The target is a DUF1844 domain-containing protein from unclassified Candidatus Omnitrophota.

Target sequence, possibly a single domain: MNLVTSLGMQAMMHLGEIPHPETNQPEEDLQAAREMIELLMALQEKTRGGLSLQEDKTLSGLVSELQIKFSQKA

Starting antibody Fv, with heavy (HC) and light (LC) chains each numbered sequentially: VH: QVKLQQSGAEFVKAGASVKLSCKTSGYTFTNLYIHWVKQSPGQGLEWIGEINLDGGGTNYNQKFKGKATLTVDKSSSTAYMHLNSLTSEDSAVYYCTSVGIFFSSWGQGTTVTVSS VL: DIELTQSPLSLPVSLGDQASISCTSSQSLEGVFIPKMFHWYLQKPGQSPKLLIYTVEFLESGVPDRFSGSGSGTDFTLKISRVEAADLGIYFCSQEYDDQLTFGGGTKLEIK

Predicted structure:
């Protein structure tokens, strides 16, 4: 599991889309979800031009999917 | 979730061409890709290729180059697949699908039946 | 090119049995920066495939917790703790890697 996947899964957990691993319960924390998404967006910016085509597609897709899910909750 | 609505069944003669459609709705993703998948009798799934709904960029399974051509009409959010020079081996159910890290949406499938 | 090999191809069960389906990738799916886009689908007769488990282990909304997914490297497993009639059908694994979408050959879960 790399950093990108870890941040993405944490964002999903805070969106209440997957259960918390300790409690096995979905718990929304939209501020924490926003923070994870913003970290991914910062990573995307800091790595601009340094990623392979597949890596860039994957990271961009992850950010887009999370932004859509966040907007549906907010 | 993105919703995918496919065009109706096609009954065509060998040697003809057919154009299948896949209308998307429900999201405004940037860089959304639509994949096309052939399901052969006996339930196998074969990937044909993908197209980017925004820019029209394509990537094909080598097996289907020359057989399938993917296009997009961005204004209607519709992806198309042209299948040329049809033979009985092209008779199958064809799906469009959009796949992400956290989701997968499939159209209902379009049956193409090629007669001699 | 990635190949996904499913085993078994046919899995006859009695209702209430445990079931286990294997999917083996021809190349390791571990990557520093590439998330695993490894999914499991259930296809019932006359229907399109339906997402069951995304990203190896996470259940799609509405999927009961008697389903679980696991795996790493080349080996992935779907398990059903107690098979119900609604679970019968054909299971496919899939994976997107290097701009190619690949499917396993399918496993038919059916009554003995």

Nothing here is measured; every structure and every effect on binding is a prediction.

Computationally, the first design, HC Phe102Leu + LC Ile34Gln + LC Tyr97Phe, binds better than the starting sequence, and it becomes the parent sequence. In CDR-H3, Leu102 keeps the phenylalanine's contacts with target Met12, Leu62 and Leu66 and its backbone hydrogen bond to Glu65, while trading side-chain contact with Met9 and Glu65 for Lys69. Both new LC residues only graze the target. Leucine plausibly suits this largely nonpolar patch, although the three mutations share the credit.

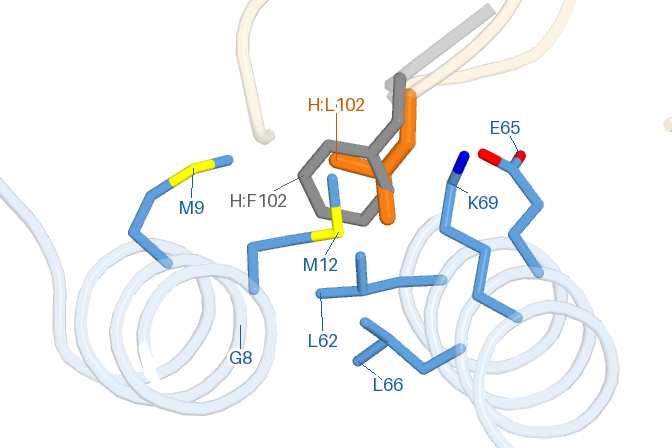
HC Phe102Leu near target Met12, Leu62, Leu66 and Lys69, with the old side chain gray, the new one orange and target residues blue. Throughout, dashed lines are the polar contacts of just the one model drawn; only those that persist from model to model count as bonds in the text.

Under HC Ile101Val, predicted affinity goes up sharply, and this design is the new parent sequence. Valine, one carbon smaller, gives up target Thr58 but retains Leu62 and the backbone bond to Glu65. Meanwhile, LC Pro35 reaches target Leu62 and LC Gln34 meets Glu55, though LC Asp99 loses its salt bridge to Lys57. The smaller side chain may let neighboring loops settle more closely.

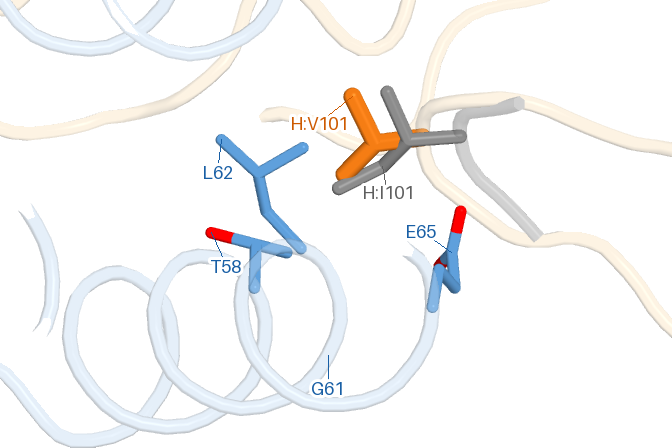
HC Ile101Val beside target Thr58, Leu62 and Glu65.

For HC Tyr33Ser + LC Tyr54Phe + LC Thr55Ser, the affinity prediction is a steep decline, so the parent sequence stays. HC Ser33 loses the tyrosine's contact with target Lys57, and LC Ser55, lacking threonine's methyl group, only brushes Met9. LC Phe54 keeps target Met12 and adds Met9. Lost packing may contribute, but no single mutation can be blamed.

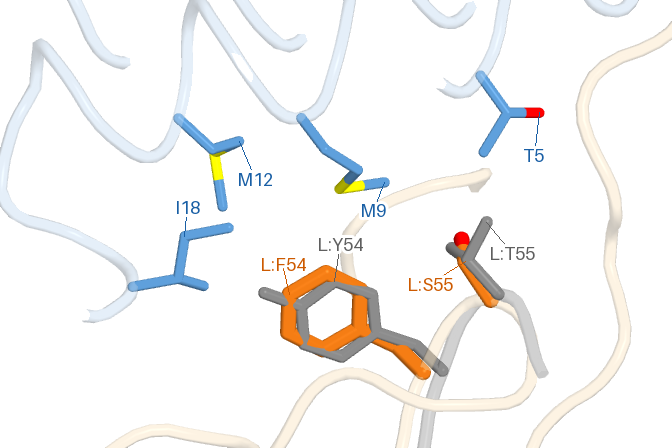
LC Tyr54Phe and Thr55Ser with target Met9 and Met12.

Carrying HC Phe103Ser, the binder is expected to attach less firmly, and the mutation is dropped. The CDR-H3 phenylalanine lies against target Glu65, whereas serine makes backbone and side-chain hydrogen bonds to it. Several LC contacts also shift. New hydrogen bonds need not repay the loss of a ring, perhaps because water already satisfies these polar groups.

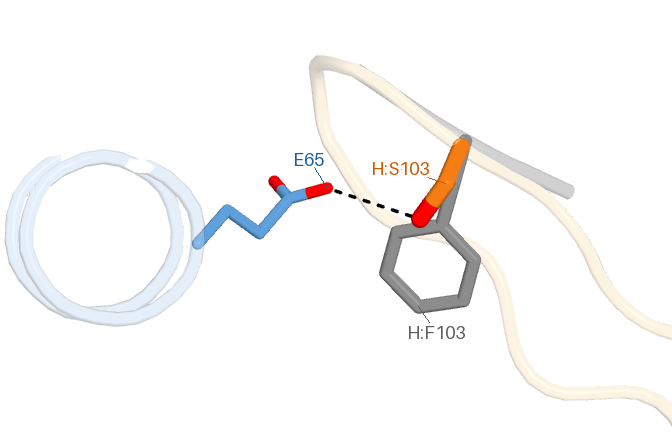
HC Phe103Ser next to target Glu65.

If the binder acquires HC Phe103Asp + LC Phe58Tyr + LC Phe97Gly, the modelled complex is far less stable, and the design is set aside. The binder cannot be placed reliably, so its new contacts are unknown. Aspartate could be repelled by target Glu65, and glycine could loosen CDR-L3, but both ideas are conjecture.

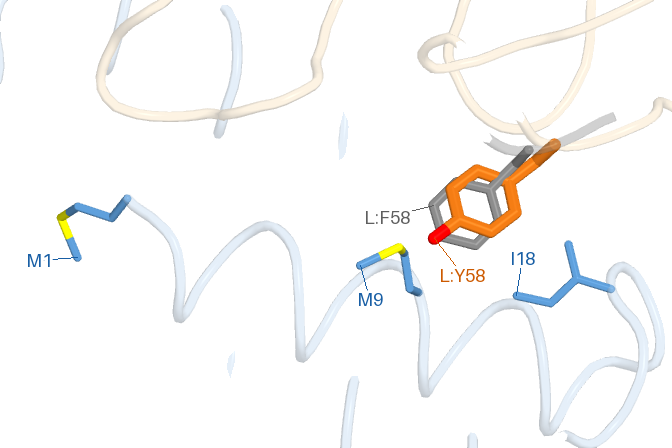
LC Phe58Tyr with target Met1, Met9 and Ile18.

In the computation, HC Tyr33Glu + LC Phe33Trp + LC Pro35Asn binds much worse than the parent sequence and is discarded. HC Glu33 forms a salt bridge to target Lys57, but HC Glu50 loses its own. In CDR-L1, Trp33 leaves target Leu43, Thr47 and Leu51 for Val4, Glu55, Thr58 and Leu59, hydrogen bonding to Glu55. LC Asn35 abandons proline's contacts with target Val4, Thr58, Leu59 and Leu62. The new polar bonds apparently cannot offset the disturbed nonpolar fit.

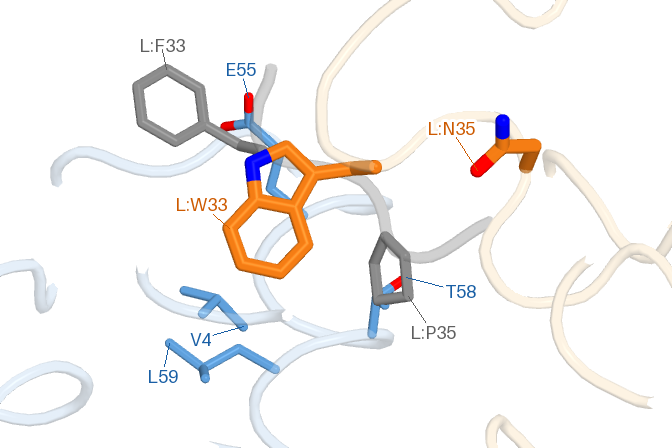
LC Phe33Trp and Pro35Asn near target Val4, Glu55, Thr58 and Leu59, with the old binder overlaid on the new pose.

With HC Tyr33Gln + LC Lys36Thr + LC Glu96Tyr, computed affinity holds steady, and the parent sequence is retained. HC Gln33 loses target Lys57, LC Thr36 loses a backbone bond to Thr5, and LC Tyr96 gives up a salt bridge to Lys57 and a backbone bond to Gln54. LC Asp99 now pairs with target Lys57, which may compensate.

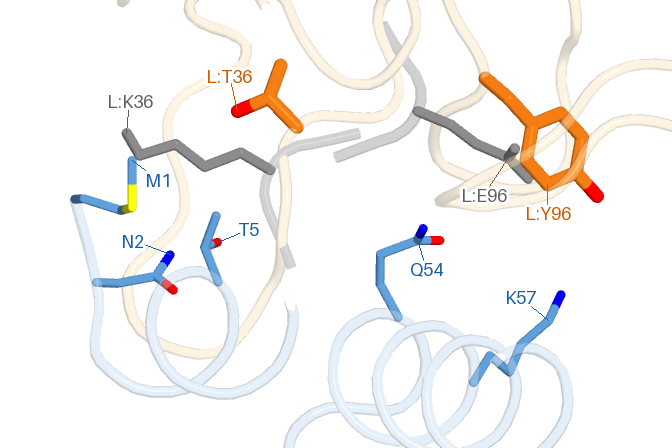
LC Glu96Tyr and Lys36Thr with target Thr5, Gln54 and Lys57.

For HC Thr30Ser, the prediction is a decline in affinity, and threonine stays. Neither residue holds a steady contact with the target, so local contacts do not explain the result. Elsewhere, HC Tyr27 loses target Ile68 and LC Pro35 loses Leu62, which could reflect an indirect effect of CDR-H1 shape.

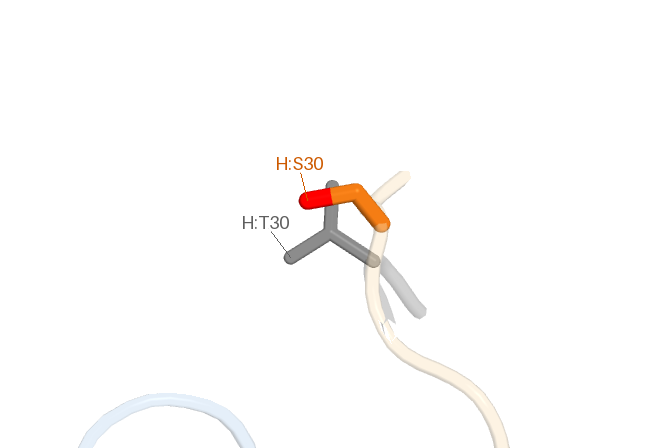
HC Thr30Ser, with no target residue close enough to draw.

With HC Tyr27Thr + LC Thr55Ile + LC Phe58Ser, the binder is predicted to hold the target less firmly, leaving the parent sequence unchanged. HC Thr27 no longer reaches target Ile68. In CDR-L2, Phe58 covers target Met1, Met9 and Ile18, while serine merely skims Met9, and even the larger Ile55 makes only faint contact. Removing two rings from nonpolar partners is a likely cost.

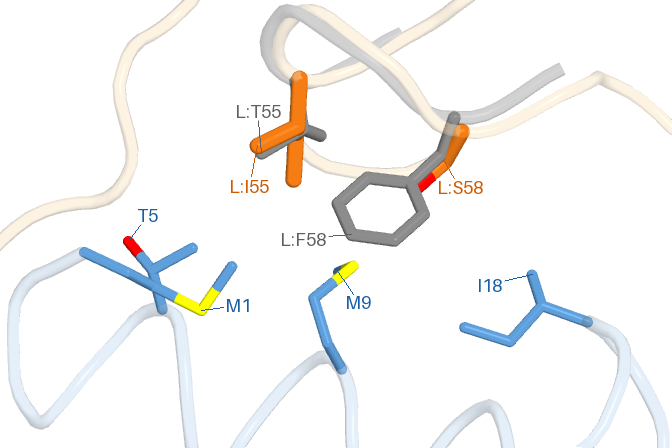
LC Phe58Ser and Thr55Ile near target Met1, Met9 and Ile18.

Once the binder acquires LC Gly31His + LC Val32Pro + LC Gln34Ile + LC Phe58Tyr, the predicted complex is more stable, and this design becomes the parent sequence. LC His31 adds contact with target Glu55, and the restored Ile34 lies against Gln54, Glu55 and Thr58; both positions keep their backbone bonds to Asn2. LC Pro32 hardly meets the target but may stiffen CDR-L1, while Tyr58 retains target Met9 and Ile18. Fuller packing around target Glu55 may help, though no mutation is isolated.

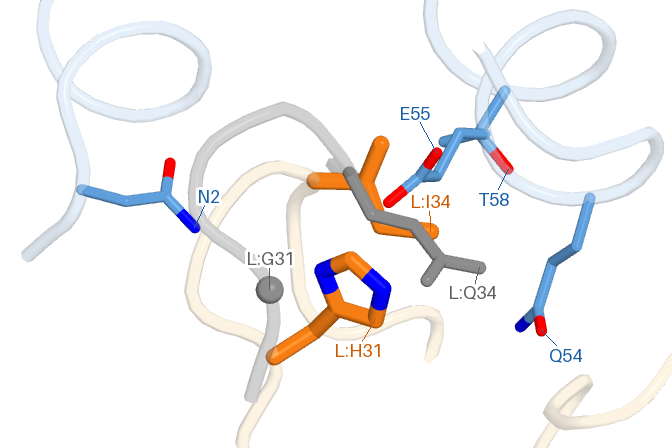
LC Gln34Ile and Gly31His with target Asn2, Gln54, Glu55 and Thr58.

Computationally, LC Phe97Pro binds comparably to the parent sequence and is not adopted. Both residues only graze target Gln54, suggesting that this CDR-L3 side chain contributes little.

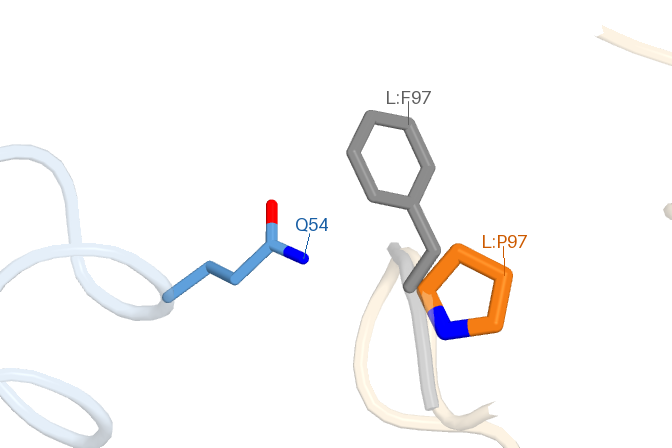
LC Phe97Pro beside target Gln54.

Under HC Tyr27Glu + HC Tyr33Thr + LC Tyr54Val, predicted affinity falls sharply, and the design is dropped. HC Glu27 keeps target Ile68 and adds a hydrogen bond to Gln72. However, HC Thr33 loses target Lys57, and LC Val54, a framework residue, loses Met12. Uncovering that methionine is one possible cause.

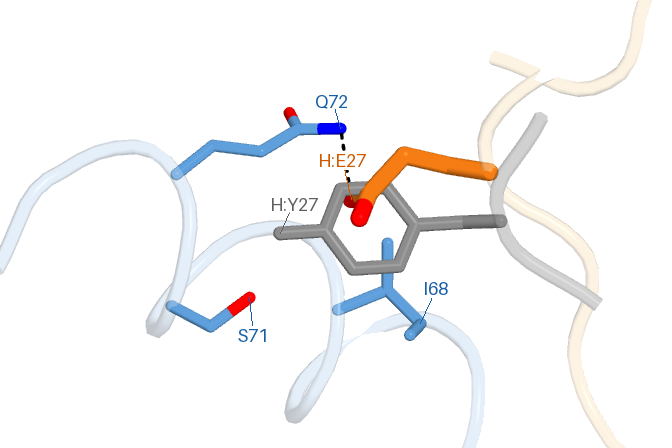
HC Tyr27Glu near target Ile68, Ser71 and Gln72.

For HC Phe29Ser + HC Val101Ile + HC Leu102Phe, computed affinity declines, so the parent sequence stands. HC Ser29 keeps little of the ring's contact with target Ser64, Glu65 and Ile68. The other mutations restore the starting CDR-H3, regaining target Thr58 but losing Lys69. This agrees with the earlier gain from valine, although the lost ring may also matter.

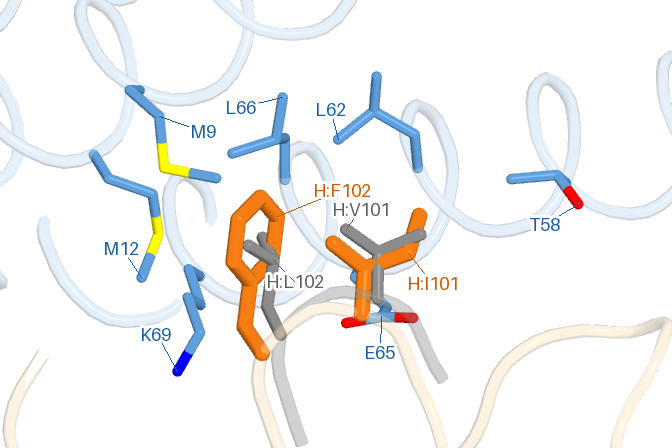
HC Leu102Phe and Val101Ile with target Met12, Thr58, Leu62 and Lys69.

Carrying LC Tyr58Asp, the binder is expected to attach less firmly, and tyrosine stays. Aspartate scarcely reaches target Met9 and Ile18, and both HC Leu102 and LC Thr55 lose Met9 as well. A short, charged side chain seems a poor cover for this hydrophobic patch.

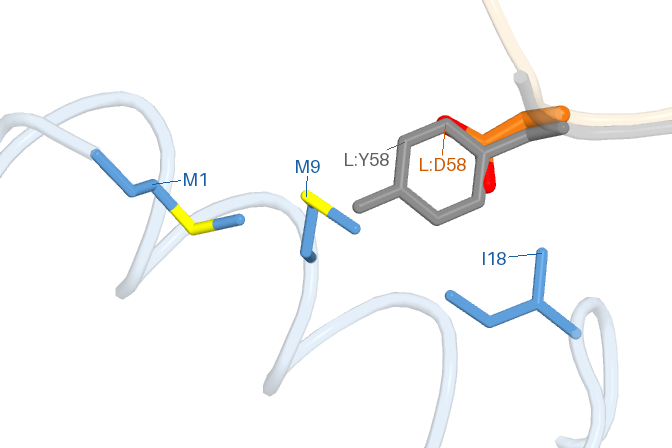
LC Tyr58Asp near target Met1, Met9 and Ile18.

Given HC Tyr33Thr alone, the modelled complex is about as stable as before, and the parent sequence is kept. Threonine only brushes target Lys57, so the ring's contact appears dispensable. The earlier steep loss involving this mutation therefore probably stems from HC Tyr27Glu, LC Tyr54Val or the combination.

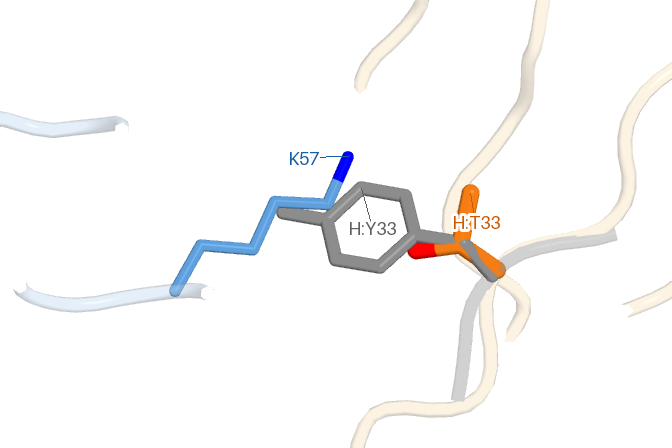
HC Tyr33Thr beside target Lys57.

The best design overall is the tenth, with a confidently modelled interface and far stronger predicted binding than the start. It carries HC Ile101Val + HC Phe102Leu + LC Gly31His + LC Val32Pro + LC Phe58Tyr + LC Tyr97Phe.

Final sequence: VH: QVKLQQSGAEFVKAGASVKLSCKTSGYTFTNLYIHWVKQSPGQGLEWIGEINLDGGGTNYNQKFKGKATLTVDKSSSTAYMHLNSLTSEDSAVYYCTSVGVLFSSWGQGTTVTVSS VL: DIELTQSPLSLPVSLGDQASISCTSSQSLEHPFIPKMFHWYLQKPGQSPKLLIYTVEYLESGVPDRFSGSGSGTDFTLKISRVEAADLGIYFCSQEFDDQLTFGGGTKLEIK

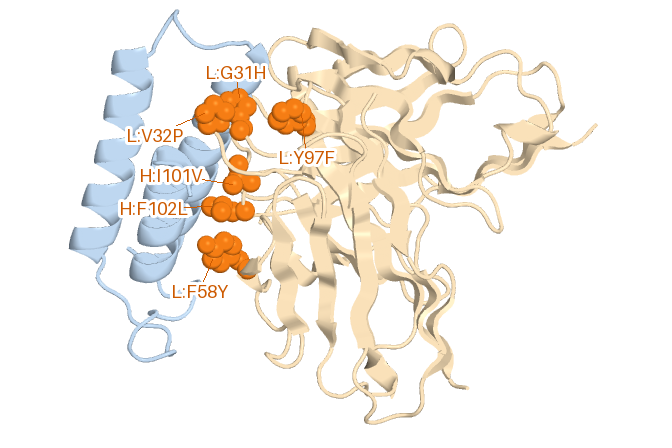
The final complex, with the target pale blue, the binder pale orange and side chains that differ from the start as orange spheres.

The predictions favor well-fitted nonpolar packing against this target. In CDR-H3, they favor a compact HC Val101 at target Leu62, Leu102 among Met9, Met12, Leu62 and Leu66, and a ring at HC 103, with positions 101 and 102 bonding to target Glu65 through the backbone. An aromatic LC 58 suits target Met9 and Ile18. Grouped mutations give weaker support for LC Tyr54 at target Met12, rings at HC 27 and 29 near Ile68, and a CDR-L1 with His31, Phe33, Ile34 and Pro35 around Val4 and Glu55.

HC Glu50 and LC Glu96 pair with target Lys57, while HC 33 and LC 97 tolerate some substitution. The predictions argue against shortening HC Thr30 to serine and against replacing the rings at HC 103 or LC 58 with small polar or acidic residues, even where a new hydrogen bond forms.